User: A glutamate on this target pairs with an arginine in the third binding loop of a nanobody, and I want to learn what else the surface asks for. The target is the immunity protein Imm1 of a predicted polymorphic toxin system from Stackebrandtia albiflava, possibly one domain of it.
Target: MSFTVDAYFTGDTPVMVGAPEAMDALVETLTHQGVENRIAALYVRERPLNAVGVPDHEMYVAVDPRTGSGALRYMADGAWYSSGESVDRHSELWFCYMGEGTRFPGDSAVPLDTVRQAAREFLTSGGERPTNVRWQTSGI
Starting nanobody: EVQLVESGGGLVQTGDSLRLSCAASGSLFGIFFAAWFRQAPGKQRELVARVYGDGTIYYADFAKVRFTISRDTAKQTVYLQMSSLRPEDTAVYYCAVYRMGTFYWGQGTQVTVSS

Predicted complex (target, then binder):
């Protein structure tokens, strides 16, 4: 079964991603955006919508090309953030989604290659929470 | 943060047409969908229509013949064209967008249809 991801990160309409190589290209494109566009919001088209049209899942992929890292947030029947190694005294990371700042936990940074692999798995699994990532819950 | 302001409501006669507008202060880029809801006195808020980021449109049964939703991304505006209005269309009409897992709502605009 092949799946389709709609990716929101710039412009009026989503970018449609139907293959792992296209997902790699999307993440690469994201690393070349300005600081105002460092998050892509991902949705699997084939997954159900509720009565008012809201998807039952979403994933944010965030990138920081300056440091070669990124972060992830997965939401379905709960909310999870990537869990990286914390060596920073600051407890928060910030990425912009189309000009709007979005907070991630300070220990959520993972290598950019981990973000790429997670995005590919999100596509190929049909929107399941990626298994290559150590996850923490959204509540602090 | 997205702030939404509806306009175009008012008092009209049965059979009239109205066009509601929803202007965003902030970006409508990256929305999953935009929608119109309505709430009559003493009733629950109900969906009228929605338009997804990919252009797909859904209408509630009562709206699909008489109402048209549209979106003008250059103007950052969502519209609801209402025709053949009836007294049962009397309600406060709300613009909404779903973006990054969150609903954003306007303050509403009153539409009153007299018989």
């Amino acid at each position: 079964m092949s799946f389709t991801v709609d990716a929101y990160f710039t412009g009026d309409t989503p970018v449609m991603v139907g293959a792992p190589e296209a997902m790699d290209a999307l993440v690469e494109t994201l690393t070349h955006q300005g600081v105002e566009n460092r998050i892509a919001a991902l949705y699997v088209r084939e997954r159900p919508l509720n009565a008012v049209g809201v998807p039952d899942h979403e994933m944010y992929v965030a990138v920081d090309p300056r440091t070669g890292s990124g972060a992830l947030r997965y939401m379905a029947d709960g909310a999870w953030y990537s869990s990286g190694e914390s060596v920073d005294r600051h407890s928060e990371l910030w990425f912009c989604y189309m000009g709007e700042g979005t907070r991630f936990p300070g220990d959520s940074a993972v290598p950019l290659d981990t973000v790429r692999q997670a995005a590919r798995e999100f596509l190929t699994s049909g929107g399941e929470r990626p298994t290559n990532v150590r996850w923490q819950t959204s509540g602090i | 943060e997205v702030q939404l302001v509806e306009s175009g409501g008012g008092l009209v006669q049965t059979g009239d047409s109205l066009r509601l507008s929803c202007a965003a202060s902030g970006s409508l880029f990256g929305i999953f969908f935009a929608a119109w809801f309505r709430q009559a006195p003493g009733k629950q808020r109900e969906l009228v229509a929605r338009v997804y980021g990919d252009g797909t449109i859904y209408y509630a049964d009562f709206a699909k013949v008489r109402f048209t939703i549209s979106r003008d991304t250059a103007k950052q505006t969502v519209y609801l064209q209402m025709s053949s209005l009836r007294p049962e269309d009397t309600a406060v009409y709300y613009c909404a967008v779903y973006r990054m897992g969150t609903f954003y709502w306007g303050q509403g605009t009153q539409v009153t249809v007299s018989s």
How should I read the comparisons?

Expert: A computer model scores predicted interfaces, so structures and binding changes alike are computed, not measured. Residues are numbered sequentially along each chain. Every step mutates the best design so far, which at first is the starting nanobody.

User: Take Phe29Ser/Ile31Ala, in CDR1. Phe29 lies against the target's Gly11 and Asp12, while Ile31 just grazes its Tyr8. Which better describes the variant: a stronger binder than the starting design, or a weaker one?

Expert: A stronger binder, by prediction, so both mutations are carried forward. Ser29 now hydrogen-bonds to the target's Asp12, and Ala31 still only grazes Tyr8. A small polar side chain may suit that acid better than a greasy ring, but the pair doesn't show which mutation helps.

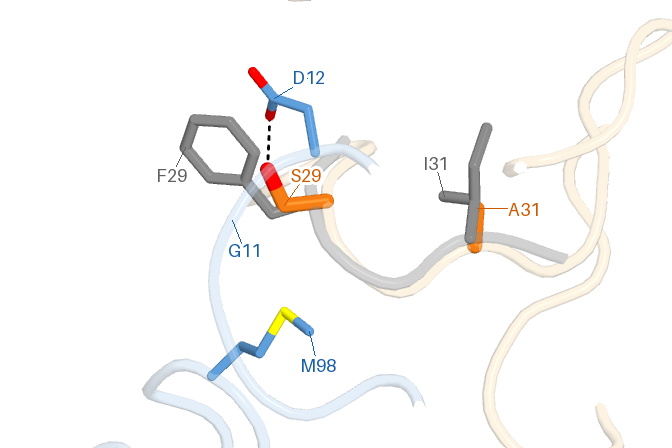
Phe29Ser/Ile31Ala near the target's Gly11, Asp12 and Met98, with old side chains gray, new ones orange and target residues blue. These views use one predicted model apiece and draw its polar contacts as dashes; some don't hold up in repeat predictions, and the text doesn't count them.

User: Next, Phe32Tyr/Asp54Ser. Phe32 in CDR1 packs among the target's Tyr8, Tyr43, Leu49 and Pro55. Asp54 in CDR2 touches Pro14 and sits near Asp6, which has the same charge. Would this bind better or worse than the best design so far?

Expert: Better, the model predicts, and it becomes the best design so far. Tyr32 keeps its packing on the target's Tyr8, Tyr43 and Pro55, and Ser54 lightly meets Tyr8 and Pro14. Losing a negative charge near Asp6 probably eases some repulsion, though the two mutations aren't separated.

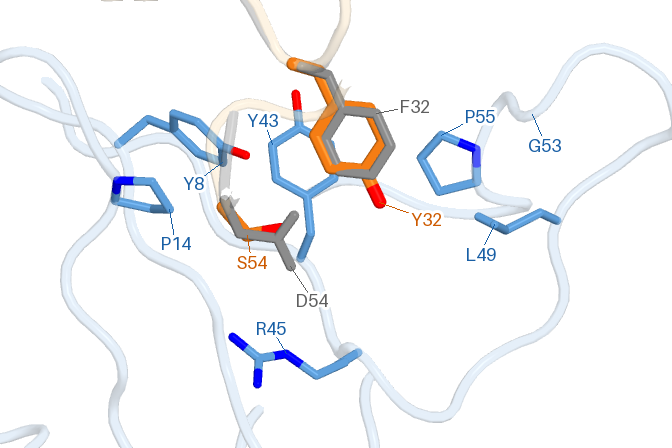
Phe32Tyr/Asp54Ser with the target's Tyr8, Pro14, Tyr43, Arg45, Leu49, Gly53 and Pro55.

User: Now both arginines: Arg50Gly/Arg99Pro. Arg50's side chain in CDR2 hydrogen-bonds to the backbone of the target's Val52 and packs on Val52 and Gly53. Arg99 in CDR3 packs on Tyr97 and forms a salt bridge with Glu100. How would the affinity compare?

Expert: Much lower, by prediction, so the earlier design stays. The model finds no placement it trusts, which leaves no new contacts to read. Neither glycine nor proline can replace an arginine's long, charged side chain, and losing two at once may be too much.

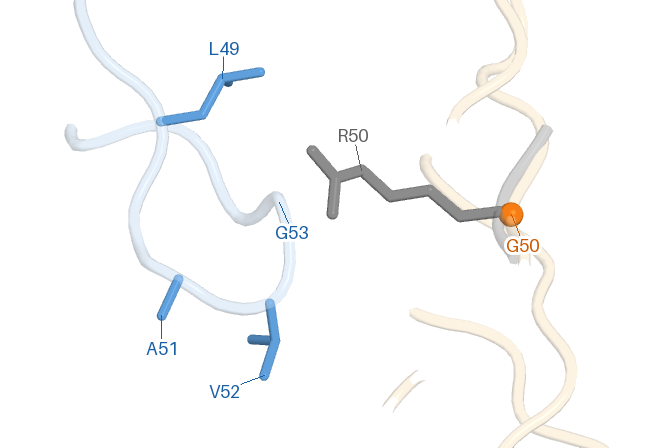
Arg50Gly laid onto the earlier design's pose, with the target's Leu49, Ala51, Val52 and Gly53.

User: Consider Gly30Ile/Ala31Ile in CDR1. Gly30's backbone hydrogen-bonds to the target's Tyr97, and Ala31 grazes Tyr8. True or false: this variant would outperform the best design so far?

Expert: False; it is predicted to underperform by a wide margin and is dropped. Its binding pose is too uncertain to interpret. The starting design already carried isoleucine at 31, so I'd suspect the added bulk at 30, without being sure.

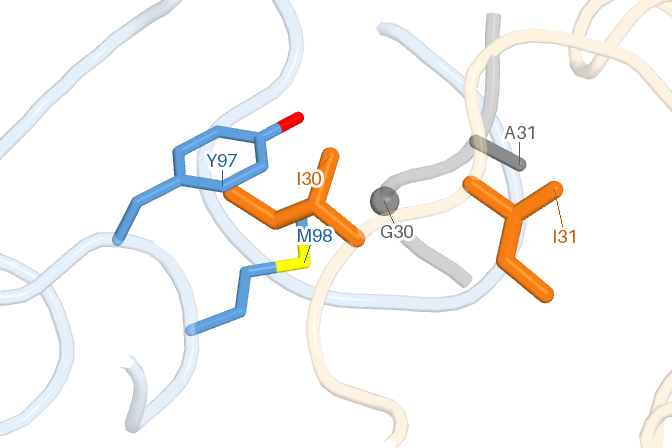
Gly30Ile/Ala31Ile laid onto the earlier design's pose, with the target's Tyr97 and Met98.

User: What about Phe33Met/Tyr52Asp? Phe33 in CDR1 packs on the target's Gly53 and Val54, and Tyr52's side chain in CDR2 hydrogen-bonds to Gly53's backbone. Is it a stronger binder or a weaker one?

Expert: Neither; the model expects about equal binding, and the mutations aren't kept. Met33 makes only light contact with the target's Val52, Gly53 and Val54, Asp52 holds nothing steadily, and the binder's Arg50 loses its hold on Val52. These thinner contacts don't explain a tie.

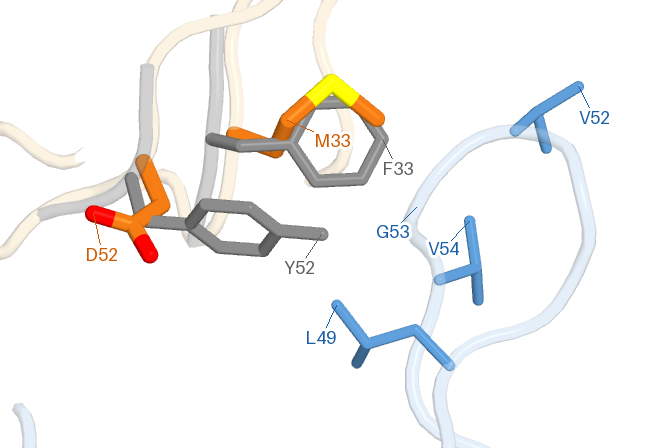
Phe33Met/Tyr52Asp with the target's Leu49, Val52, Gly53 and Val54.

User: Try Tyr32Lys/Gly53Ala. Tyr32 packs on the target's Tyr8, Tyr43 and Pro55; the binder's Gly53, in CDR2, brushes Tyr8, Asp12, Thr13 and Pro14. Better or worse?

Expert: Far worse, according to the prediction, so the best design so far is unchanged. No reliable pose emerges. Lysine puts a charge where an aromatic ring had packed against other rings and a proline, a likely mismatch, but alanine at 53 could also contribute.

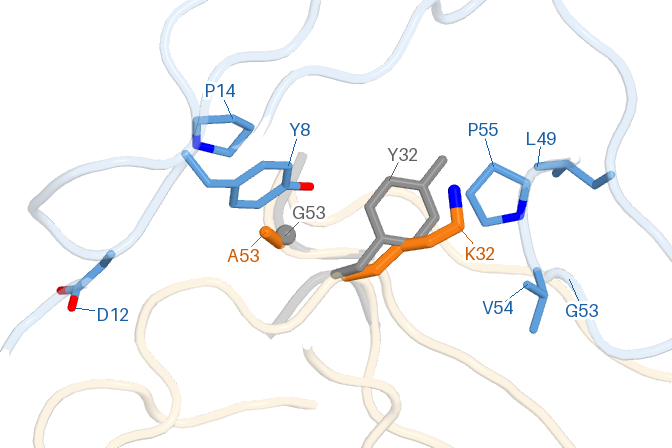
Tyr32Lys/Gly53Ala laid onto the earlier design's pose, with the target's Tyr8, Asp12, Pro14, Leu49, Gly53, Val54 and Pro55.

User: The arginines again, as Arg50Leu/Arg99Gln. Arg50 still holds the target's Val52 and Gly53, and Arg99 still meets Tyr97 and Glu100. How would affinity compare?

Expert: Much lower affinity is predicted, and neither mutation is retained. The model can't settle how this variant would sit. Both replacements are uncharged, and leucine's side chain can't hydrogen-bond at all, which may be why the pair fares badly.

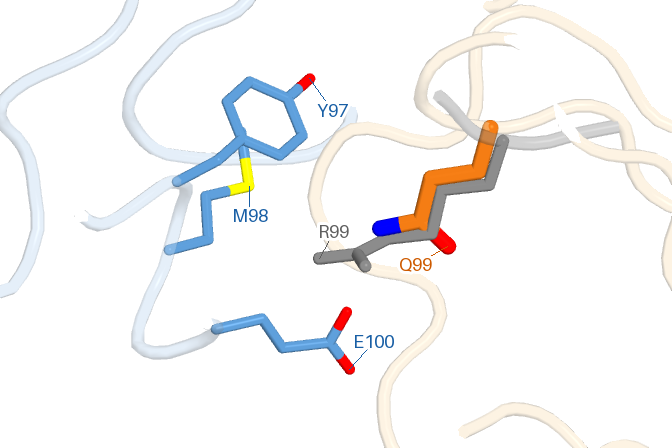
Arg99Gln with the target's Tyr97, Met98 and Glu100.

User: Then Gly30Leu/Arg50His. Gly30 offers its backbone bond to the target's Tyr97, and Arg50 its side-chain bond to Val52's backbone. True or false: it would outperform the best design so far?

Expert: False; a large loss is predicted, and the previous design stands. Again the pose is unreliable. Leucine adds bulk at 30 and histidine is shorter than arginine at 50; either could be at fault.

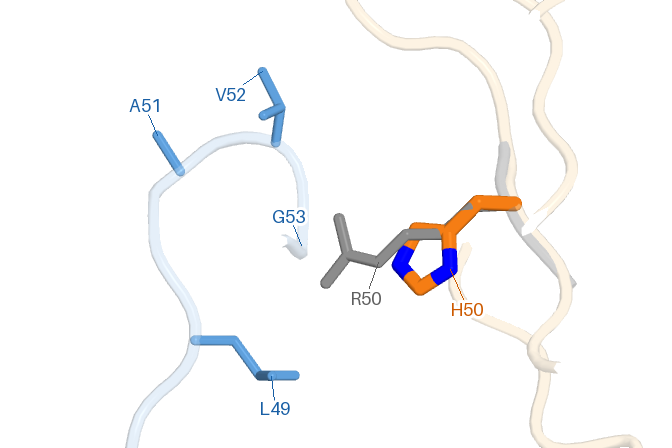
Arg50His laid onto the earlier design's pose, with the target's Leu49, Ala51, Val52 and Gly53.

User: How about Gly30Ser/Gly53Ile? Gly30 makes the backbone bond to the target's Tyr97, and the binder's Gly53 lightly touches Tyr8, Asp12, Thr13 and Pro14. A stronger binder, or a weaker one?

Expert: A much weaker one, by prediction, so it isn't adopted. Ser30 packs on the target's Tyr97 and Met98, and Ile53 on Tyr8, Asp12 and Met98. But the backbone bond from 30 is gone, as are Ser29's bond to Asp12 and Tyr32's packing on Tyr8. The new side chains probably displace better contacts.

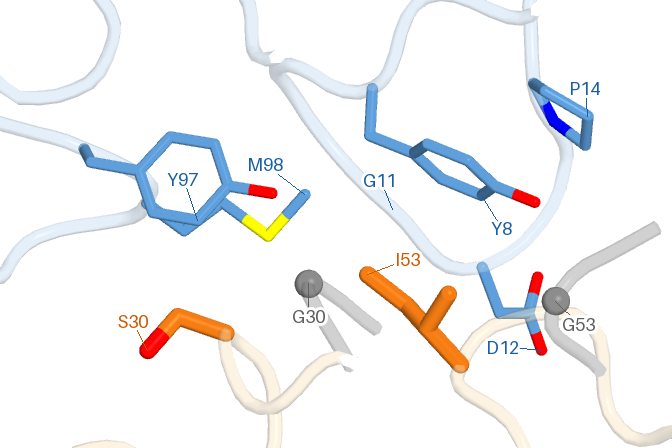
Gly30Ser/Gly53Ile with the target's Tyr8, Gly11, Asp12, Pro14, Tyr97 and Met98.

User: And Ser29Asp/Gly53Arg? Ser29 hydrogen-bonds to the target's Asp12, close to where the binder's Gly53 makes its light contacts. Better or worse?

Expert: Worse, the model says, and the best design so far remains. Arg53 gains a salt bridge with the target's Asp12 and hydrogen bonds to Tyr97 and Gly11's backbone. Yet Asp29 only grazes Met98, Gly30 loses its bond to Tyr97, and Tyr32 leaves Tyr8. Placing Asp29 near Asp12 may add repulsion.

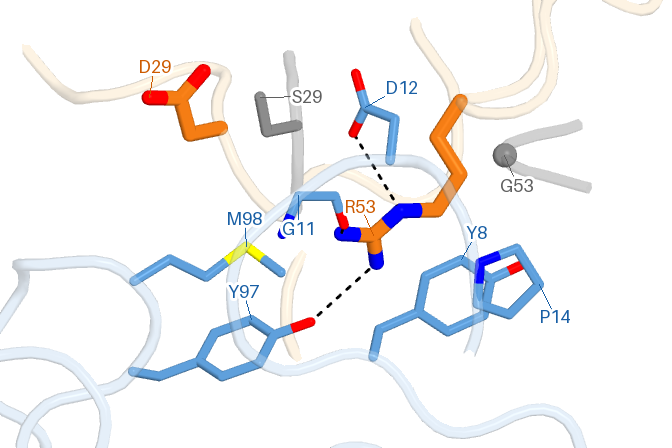
Ser29Asp/Gly53Arg with the target's Tyr8, Gly11, Asp12, Pro14, Tyr97 and Met98.

User: Consider Arg50Trp/Ser54Leu, both in CDR2. Arg50 grips the target's Val52 and Gly53; Ser54 grazes Tyr8 and Pro14. How would affinity compare?

Expert: Far lower, as predicted, so nothing carries over. No dependable contacts can be listed. Tryptophan is bulky and lacks arginine's charge, which may not suit this spot, though leucine at 54 isn't ruled out.

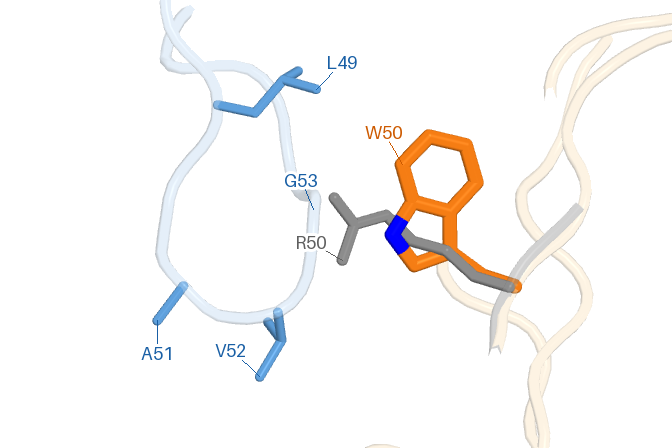
Arg50Trp laid onto the earlier design's pose, with the target's Leu49, Ala51, Val52 and Gly53.

User: Next, Phe33Val/Arg99Leu. Phe33 packs on the target's Gly53 and Val54, and Arg99 on Tyr97, with its salt bridge to Glu100. True or false: it would outperform the best design so far?

Expert: False; it is predicted to fall far short and is set aside. The model offers no pose to trust. Valine is much smaller than phenylalanine, and leucine can't pair with Glu100, so both ends of the contact may weaken.

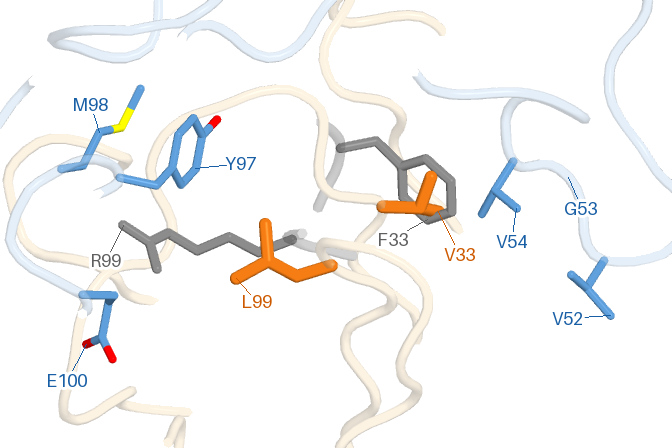
Phe33Val/Arg99Leu with the target's Val52, Gly53, Val54, Tyr97, Met98 and Glu100.

User: Gly53Arg returns, now with Phe103Leu. The binder's Gly53 barely meets the target, while Phe103 in CDR3 packs on the target's Val52 and Val54. Stronger or weaker?

Expert: Much weaker, by prediction; the earlier design is kept. Arg53 again bonds to the target's Gly11, Asp12 and Tyr97, but Leu103 has no steady contact. Ser29's and Gly30's bonds disappear, and so does Tyr32's packing on Tyr8. Losing Phe103's broad ring from the valines is a plausible part of the cost.

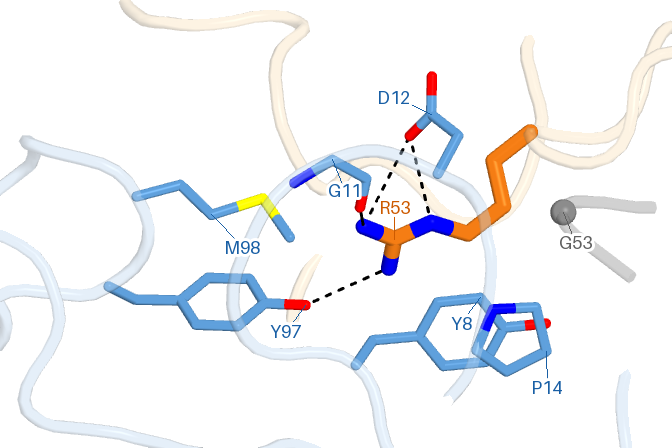
Gly53Arg with the target's Tyr8, Gly11, Asp12, Pro14, Tyr97 and Met98.

User: Try Arg99Lys/Gly101Asn in CDR3. Arg99 packs on the target's Tyr97 and pairs with Glu100; Gly101 grazes Glu58 and Tyr60. Better or worse?

Expert: Worse, in the model's estimate, so it isn't carried forward. Lys99 keeps both the packing and the salt bridge. Asn101 lightly touches the target's Glu58, Tyr60, Arg73 and Met75, while the binder's Met100 loses its backbone bond to Tyr60. The extra side chain at 101 may disturb that bond.

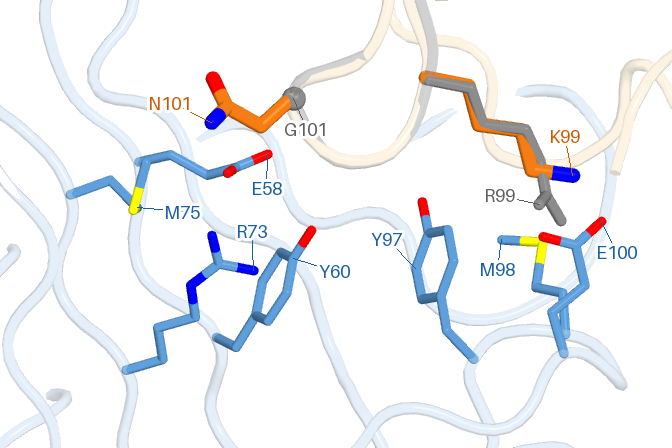
Arg99Lys/Gly101Asn with the target's Glu58, Tyr60, Arg73, Met75, Tyr97, Met98 and Glu100.

User: What of Ser29Leu/Arg50Met? Ser29 bonds to the target's Asp12, and Arg50 holds Val52 and Gly53. How would affinity compare?

Expert: Much lower affinity is predicted, and the best design so far stays put. Leu29 packs on the target's Gly11, Asp12 and Met98, but Met50 keeps only Gly53. Methionine lacks arginine's charge, which may matter. Still, Phe33Met/Tyr52Asp also cost Arg50 its Val52 contacts without a predicted penalty, so contacts alone don't settle this.

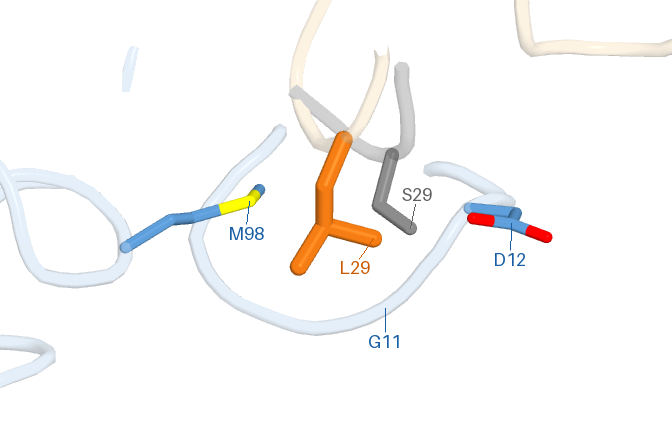
Ser29Leu with the target's Gly11, Asp12 and Met98.

User: Now Gly53Ile/Tyr98Trp. The binder's Gly53 has its light contacts around the target's Tyr8 and Asp12, and Tyr98 in CDR3 packs on Val54. True or false: it would outperform the best design so far?

Expert: False; it is predicted to bind less well and is passed over. Trp98 reaches the target's Tyr43, Val54 and Pro55, and Ile53 packs on Tyr8 and Asp12. However, Tyr32 loses Tyr8, as it did with Ile53 and Arg53 before. Bulk at 53 probably crowds that contact.

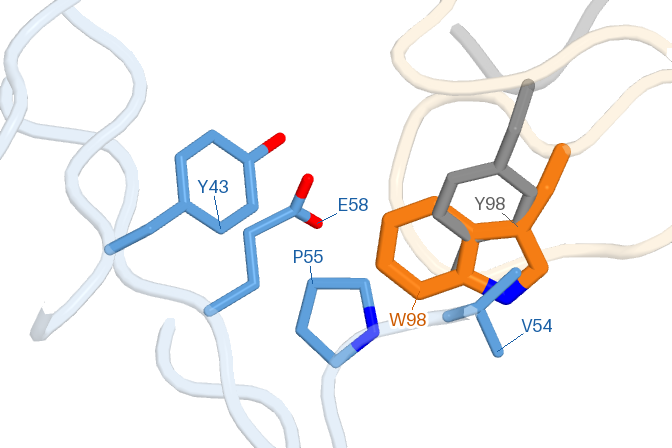
Tyr98Trp with the target's Tyr43, Glu58, Val54 and Pro55.

User: Consider Ser29Gly/Arg99Trp. Ser29 hydrogen-bonds to the target's Asp12; Arg99 packs on Tyr97 and forms the salt bridge with Glu100. A stronger binder, or a weaker one?

Expert: A stronger one, by prediction, and it becomes the best design so far. Gly29 only grazes the target, but Trp99 packs on Tyr97, Met98 and Glu100, and Gly101's backbone now bonds to Glu58 and Tyr60. The broad aromatic surface may repay the lost salt bridge, though the pair doesn't isolate it.

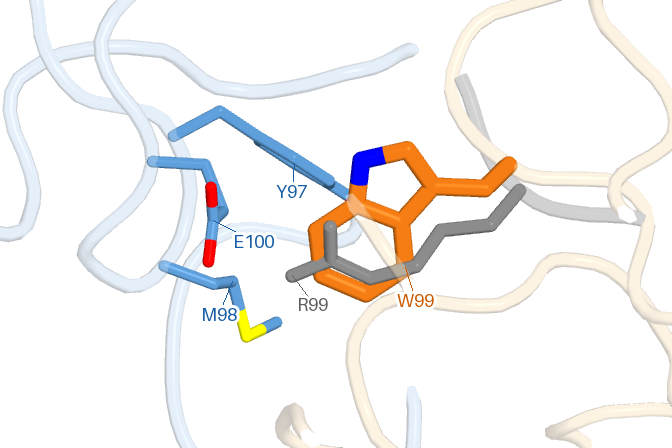
Arg99Trp with the target's Tyr97, Met98 and Glu100.

User: From there, Gly30Phe/Gly101Val. Gly30's backbone bonds to the target's Tyr97, and Gly101's to Glu58 and Tyr60. Better or worse?

Expert: Far worse, the model predicts, so the design with Trp99 remains. The pose can't be trusted. Both glycines gain bulky side chains where their backbones meet the target, so crowding is a reasonable guess.

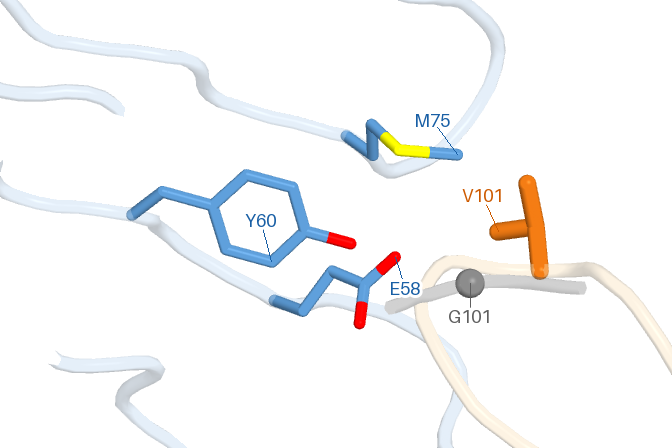
Gly101Val laid onto the earlier design's pose, with the target's Glu58, Tyr60 and Met75.

User: So which design is best overall?

Expert: The one carrying Phe29Gly, Ile31Ala, Phe32Tyr, Asp54Ser and Arg99Trp, predicted to bind far better than the start.
Final design: EVQLVESGGGLVQTGDSLRLSCAASGSLGGAYFAAWFRQAPGKQRELVARVYGSGTIYYADFAKVRFTISRDTAKQTVYLQMSSLRPEDTAVYYCAVYWMGTFYWGQGTQVTVSS

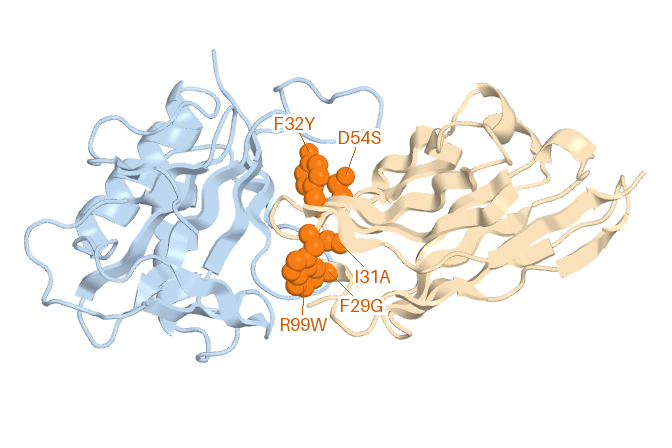
The whole final complex, target pale blue and binder pale orange, with the side chains that differ from the start as orange spheres.

User: What does this target want from a binder?

Expert: The predictions favor aromatic side chains over its greasy patches: Tyr32 by the target's Tyr8, Tyr43 and Pro55, Phe33 and Phe103 by its valines, and Trp99 across Tyr97 and Met98. Position 33 is less clear, since methionine there, with Tyr52Asp, tied.

They favor keeping Arg50, as all five replacements came in far weaker pairs. They also favor glycine at 30, 53 and 101, where every side chain tried came with a predicted loss. At 29, serine and then glycine appeared in improved designs, while aspartate and leucine appeared in weaker ones.

What to avoid, then, is bulk at those glycines, a lysine at 32, and negative charge near the target's Asp6 and Asp12. Mutations always came in pairs, so these are leanings, not proven single effects.